Minibinder design against a Desulfoluna 3-hydroxyacyl-[acyl-carrier-protein] dehydratase

The binder covered an exposed strand edge of this Desulfoluna dehydratase, together with a neighbouring helix and loops bearing aromatic side chains. Structures and outcomes here were computed, so every statement about binding is a prediction.

Target: MTATLSGVFCFDGADPLYEGHFPGNPVVPGSLVVEAFYKRLQEAGHAPIEAKNFRFRSFVPPGSYPYTVRCENGRAACRLFHGETPAVTGEMVLP

Starting binder: GLRLRAIREPNYVEIFFDGKVVFRMDLSEDGYYITIRHPLEGRDLEEVLEEARREFDEFFARRFQ

Predicted complex (target, then binder):
Amino acid sequence: MTATLSGVFCFDGADPLYEGHFPGNPVVPGSLVVEAFYKRLQEAGHAPIEAKNFRFRSFVPPGSYPYTVRCENGRAACRLFHGETPAVTGEMVLP
Amino acid sequence: GLRLRAIREPNYVEIFFDGKVVFRMDLSEDGYYITIRHPLEGRDLEEVLEEARREFDEFFARRFQ
């Protein structure tokens, strides 16, 4: 069975975590993007056990980013968009 | 002992939890990559992600002054 989740992730630029990372150039650490997808899949009733090959084509500044997750055959293909091009792609392994 | 350990190399970082690789970040020509492998839940996941954030900052610090 194939299911697609979609929505918008918001990485709030006012979050204190950005105060030391990096003055004048706030950047979302890649692990926080992976965490956002993990939590979204938990909300949908999944329990991901691995995040594989999350590719960051560019640094992600704080902001709002459309995403999709395509769930198929025990895997979830994750995409985060900057405009029409995926800035981040990766895969979650579902039990 | 320490539950989390990091190995830092010019092109990658690995984090070990109890002797097993649970997080890896690699540079490549077309961006960077993250893999997280562990039955992750609760405090163990939070601990790994917190360390991964610190390693991200250290790994990329010279790029962002």
């Amino acid at each position: 069975m194939t299911a697609t989740l979609s929505g918008v992730f918001c990485f709030d630029g006012a979050d204190p975590l950005y105060e030391g990372h990096f003055p004048g150039n706030p950047v979302v650490p890649g692990s926080l993007v992976v965490e956002a997808f993990y939590k979204r899949l938990q909300e949908a009733g999944h329990a991901p056990i691995e995040a594989k090959n999350f590719r960051f084509r560019s640094f992600v500044p704080p902001g709002s980013y459309p995403y999709t997750v395509r769930c198929e055959n025990g895997r979830a293909a994750c995409r985060l968009f900057h405009g029409e091009t995926p800035a981040v792609t990766g895969e979650m392994v579902l039990p | 002992g320490l539950r989390l350990r990091a190995i830092r190399e010019p092109n990658y970082v690995e984090i070990f939890f109890d002797g097993k690789v649970v997080f890896r970040m690699d540079l490549s020509e077309d961006g960077y990559y993250i893999t997280i492998r562990h039955p992750l839940e609760g405090r163990d996941l939070e601990e790994v992600l917190e360390e991964a954030r610190r390693e991200f900052d250290e790994f990329f610090a010279r790029r962002f002054q």

The 65-residue minibinder paired its fourth strand with the target's edge and laid its helix alongside. Each step changed the template, meaning the best design so far.

Step 1. Phe56Lys came out far behind in the prediction. From the binder's helix, the phenylalanine had nestled against target Phe22, Val27, Pro29 and Phe59. With lysine, no reliable complex emerged, probably because a charged chain suited this nonpolar patch poorly.

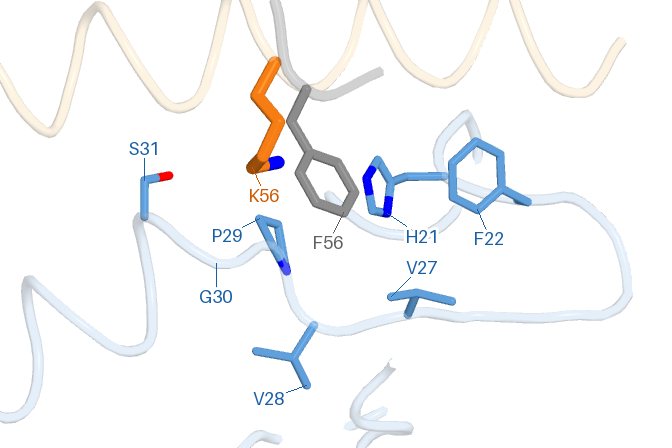
Phe56Lys near target Phe22, Val27 and Pro29, with the old side chain gray, the new one orange and target residues blue. Dashes in these pictures mark polar contacts in a single prediction; the discussion ignores those that don't recur across predictions.

Step 2. Tyr32Asp, Leu45Ile and Ala52Val together fell far behind. Binder Tyr32 had hydrogen-bonded to the backbone of target Gly30 and touched target Phe56 and Phe59, while binder Leu45 had met target Tyr38 and Ala52 had grazed target Ser31. The variant could not be placed with confidence. Losing the tyrosine ring was a plausible cause, though not an isolated one.

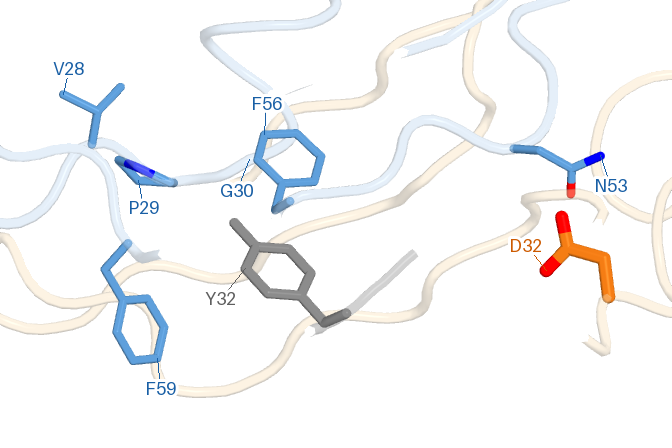
Tyr32Asp overlaid on the earlier pose, near target Gly30, Phe56 and Phe59.

Step 3. Lys20Arg, Ile36Leu and His38Leu came out ahead and were carried forward. Binder His38 had only brushed target Ile49; leucine formed a backbone hydrogen bond with it and also packed against target Tyr38 and Pro48. Binder Leu36 kept isoleucine's contacts, position 20 made no lasting ones, and binder Arg37 gained a salt bridge to target Glu50. Better nonpolar packing at position 38 may have helped, but the credit belonged to the set.

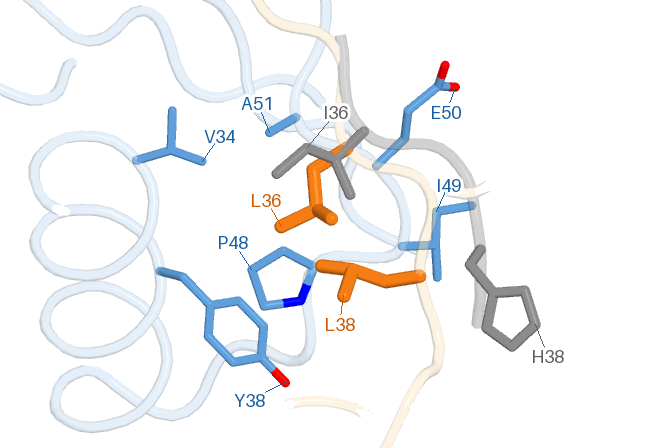
His38Leu and Ile36Leu beside target Val34, Tyr38, Pro48 and Ile49.

Step 4. Pro39Asp moved ahead in the prediction and joined the template. The binder's loop proline had hardly reached target Ile49, whereas aspartate lay against it and made a backbone hydrogen bond. Binder Leu38 also reached target Glu50, Ala51 and Met92, although binder Ile34 and Leu36 left target Val34. Aspartate supplied the backbone NH that proline lacks, and may also have favored a loop shape that extended the strand pairing.

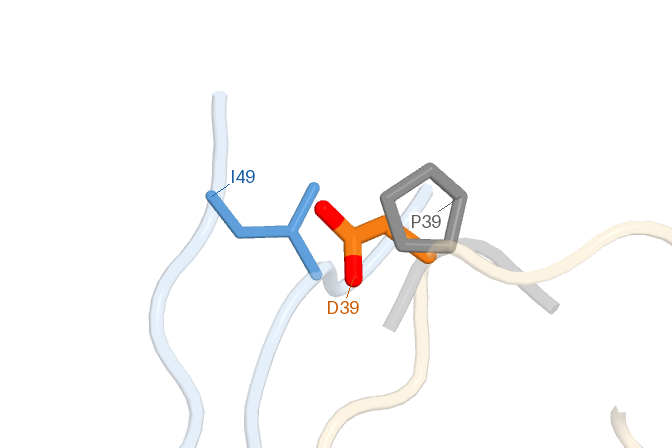
Pro39Asp beside target Ile49.

Step 5. With Gly31Pro, the design dropped far behind. The glycine had skimmed target Phe56 and Arg57. Proline leaned on target Arg55, but binder Asp30 lost its salt bridge to that arginine, and binder Tyr32 its hydrogen bond to target Gly30. The rigid ring probably distorted the turn positioning both neighbours.

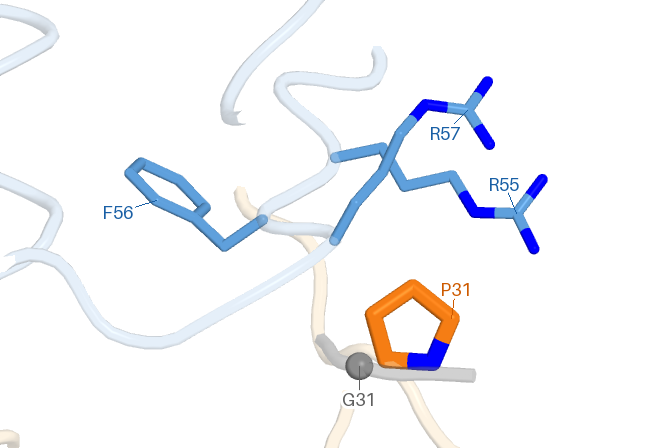
Gly31Pro near target Arg55, Phe56 and Arg57.

Step 6. Arg53Leu came out level, and the template stayed. The binder's arginine had touched target Leu17, His21 and Pro29; leucine kept Pro29 and traded the others for target Leu32. A positive charge appeared dispensable here.

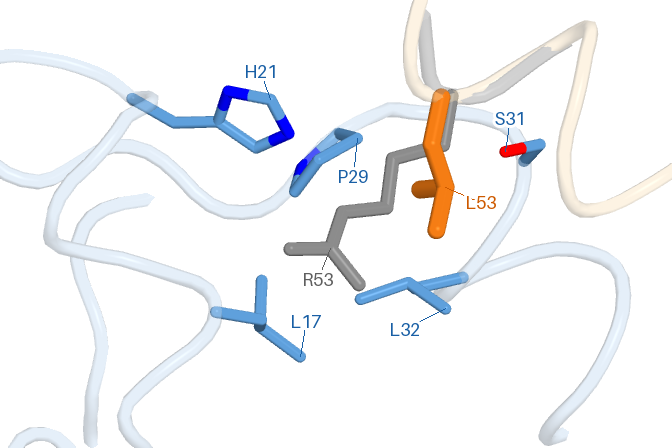
Arg53Leu among target Leu17, His21, Pro29 and Leu32.

Step 7. Asp39Phe with Phe56Leu finished far behind. No dependable pose remained to show what replaced the aspartate's bond to target Ile49 or the ring's packing around target Pro29. Leucine, though nonpolar, may have underfilled that patch, but either change could have been responsible.

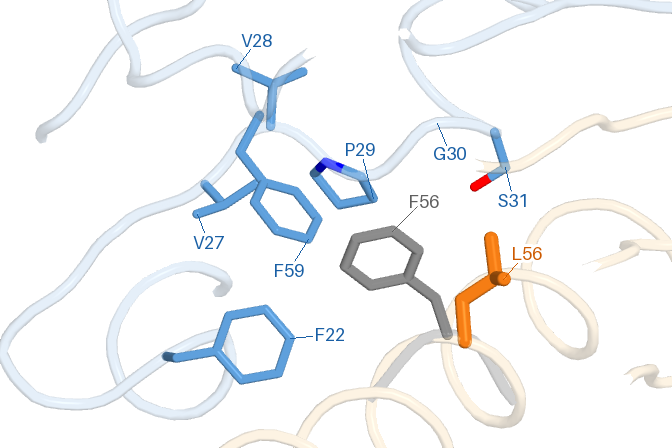
Phe56Leu near target Phe22, Val27, Pro29 and Phe59.

Step 8. Asp39Leu and Leu45Val also left the design far behind. Binder Val45 still met target Tyr38, but Leu39 lost the backbone bond to target Ile49, and binder Arg37 parted from target Glu50. Leucine has a backbone NH too, so that group alone apparently did not secure the pairing, though the shorter valine may have contributed.

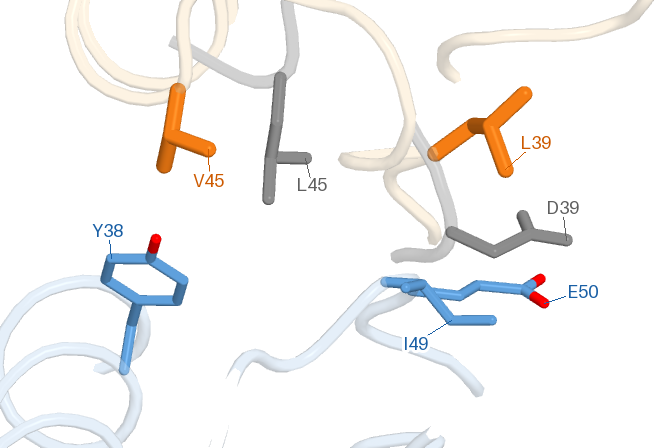
Asp39Leu and Leu45Val near target Tyr38, Ile49 and Glu50, with the old binder overlaid on the new pose.

Step 9. Ala61Leu drew level with the template and was not kept. The longer side chain on the binder's helix turned a glancing contact with target Phe22 into fuller packing, with no clear predicted benefit.

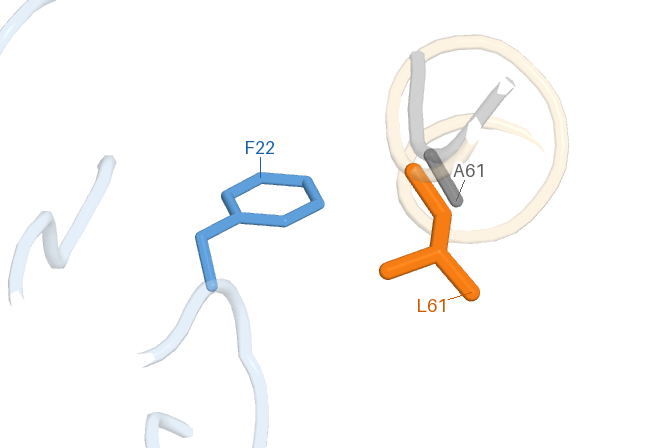
Ala61Leu beside target Phe22.

Step 10. The prediction put Gly31Ile, Tyr32Met and Ile34Val far behind. Binder Ile31 gained contact with target Arg55 and Arg57, and the backbone pairing survived. However, Met32 lacked tyrosine's hydrogen bond to target Gly30, and neither it nor Val34 packed there. Binder Asp30 lost its salt bridge, and binder Phe56 left target Phe22 and Val27. Strand pairing seemed insufficient without well-fitting side chains.

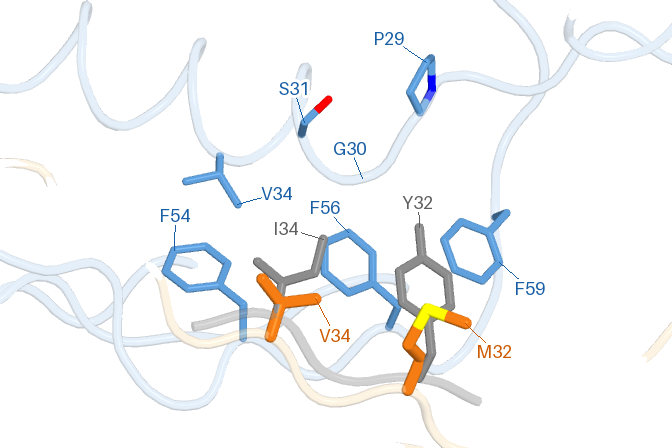
Ile34Val and Tyr32Met near target Gly30, Phe56 and Phe59.

Step 11. Thr35Ile, Asp39Met and Phe60Glu came out far behind, without a trustworthy pose. Binder Thr35 had hydrogen-bonded to the backbone of target Asn53, Asp39 had paired with target Ile49, and Phe60 had rested on target Phe59. Removing a hydroxyl, altering the loop and putting charge beside an aromatic ring could each have hurt.

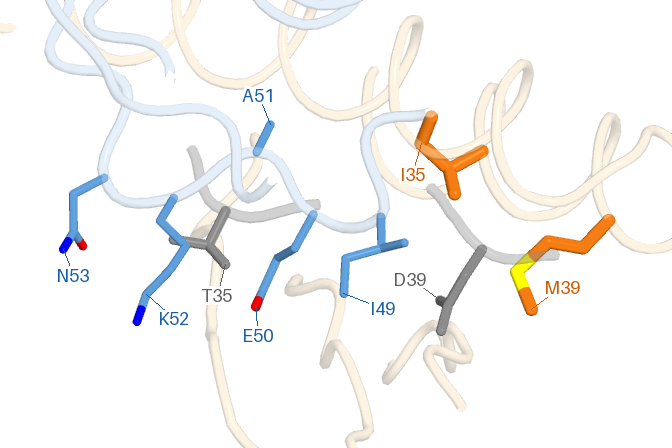
Thr35Ile and Asp39Met overlaid on the earlier pose, near target Ile49, Glu50 and Asn53.

Step 12. Leu49Met, Ala52Arg and Ala61Leu trailed far behind. Binder Arg52 hydrogen-bonded to target Ser31, which alanine had only grazed, but Met49 gave up leucine's contact with target Glu35. Binder Tyr32 also lost target Gly30, and binder Leu45 lost target Tyr38. Since Ala61Leu alone had been neutral, suspicion fell on the other two, perhaps through arginine crowding the interface.

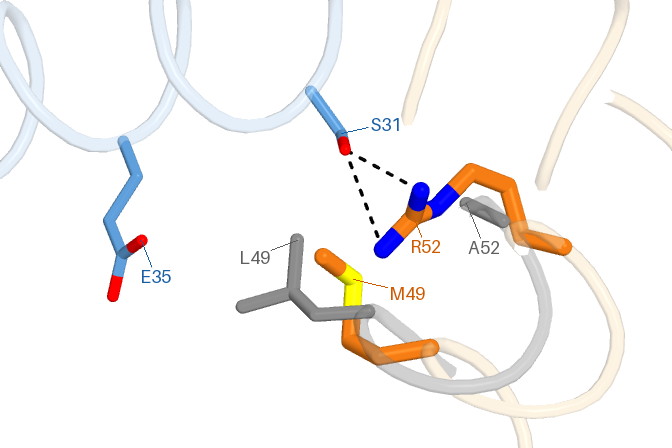
Leu49Met and Ala52Arg near target Ser31 and Glu35.

Step 13. Ile34Trp, Leu36Tyr and Arg37His landed far behind, and their placement was uncertain. Binder Ile34 had fitted against target Gly30 and Phe56, Leu36 had paired with target Ala51, and Arg37 had touched target Glu50. The bulky rings may have left the strands too little room to pair.

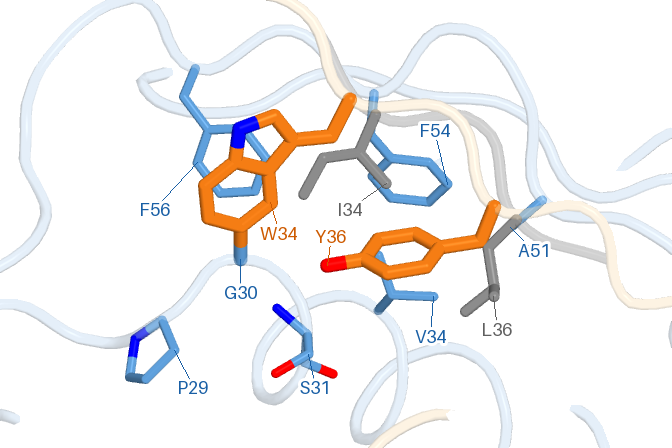
Ile34Trp and Leu36Tyr near target Gly30, Val34, Ala51 and Phe56.

Step 14. Phe64Tyr came out neither ahead nor behind and was set aside. Near the binder's end, both rings packed against target Phe22 and Phe59, suggesting that the hydroxyl was tolerated but added little.

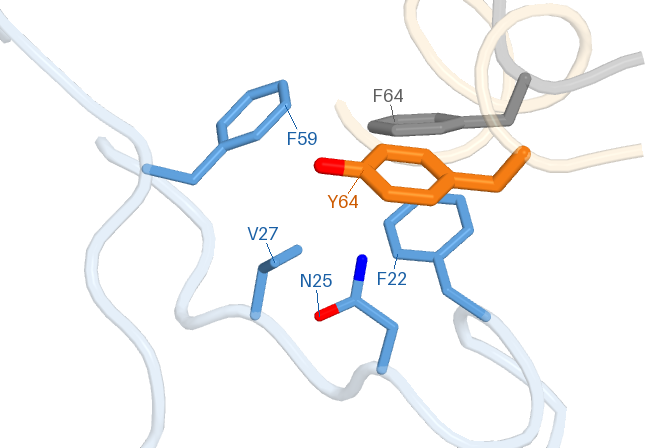
Phe64Tyr near target Phe22 and Phe59.

Step 15. Asp57Ala with Arg63Tyr pulled ahead and became the template. Binder Ala57 still touched target His21 but lacked aspartate's hydrogen bond. Binder Arg53 now made a hydrogen bond to that histidine involving the backbone, and binder Phe56 packed against it. Neither residue at position 63 held a lasting target contact. The smaller alanine may have let the helix settle, though neither change was tested alone.

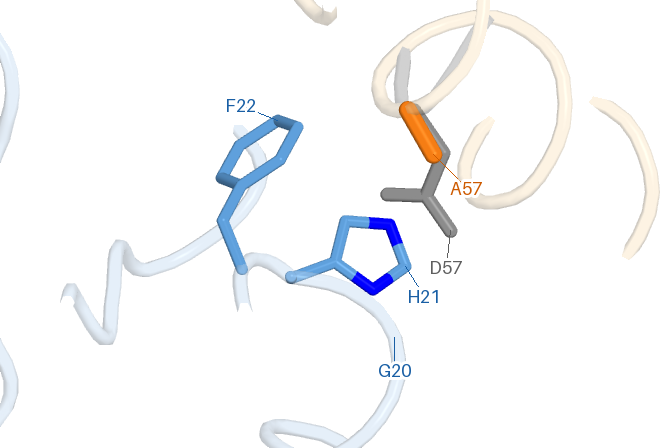
Asp57Ala beside target Gly20, His21 and Phe22.

Step 16. Leu49Met, Arg53Glu and Phe56Glu came out behind. Binder Met49 kept contact with target Glu35, while Glu53 lost the bond to target His21. Binder Glu56 hydrogen-bonded to the backbone of target Gly30 and Ser31 but retained only target Pro29 from the ring's packing partners, and binder Tyr32 lost target Gly30. The new polar bonds apparently could not compensate.

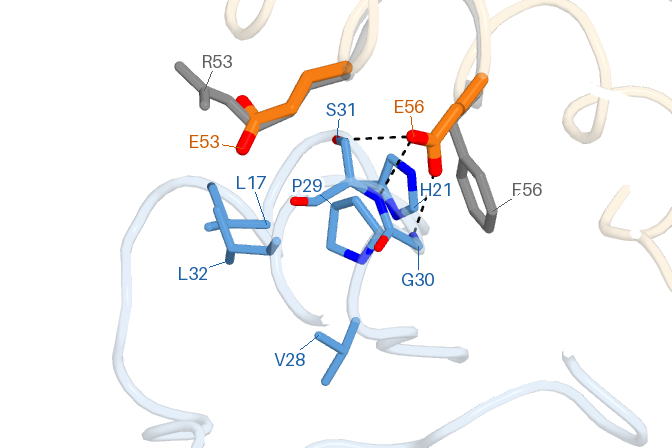
Phe56Glu and Arg53Glu near target His21, Pro29, Gly30 and Ser31.

The best design came from step 15 and finished far ahead of the start, with a confidently predicted interface. It carried Lys20Arg, Ile36Leu, His38Leu, Pro39Asp, Asp57Ala and Arg63Tyr.

Final binder: GLRLRAIREPNYVEIFFDGRVVFRMDLSEDGYYITLRLDLEGRDLEEVLEEARREFAEFFARYFQ

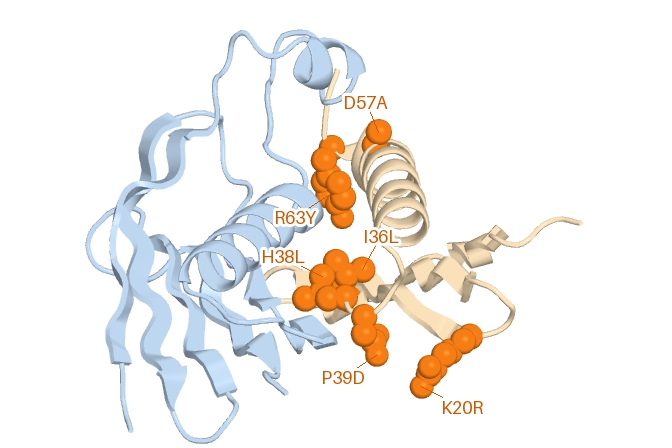
The final complex, with the target pale blue, the binder pale orange and side chains differing from the start as orange spheres.

For this target, the predictions favored backbone pairing from binder Tyr32 through Asp39 along the edge from target Ile49 to Phe56. At one end, they favored binder Asp30 facing target Arg55, glycine in the turn and tyrosine reaching target Gly30. In the middle they favored moderate side chains, namely binder Ile34, Thr35 and Leu36, and at the other end a nonpolar Leu38 followed by aspartate.

On the helix side, they favored aromatic rings at binder positions 56, 60 and 64 over the target's Phe22 and Phe59 patch, leucines at 45 and 49, and small residues at 52 and 57. Positions 53, 61 and 64 allowed some variation. The clearest things to avoid were lysine at binder position 56 and proline at 31. Evidence from combined changes also argued against acids at 32, 56 or 60, bulky rings at 34 and 36, and large nonpolar residues at 39.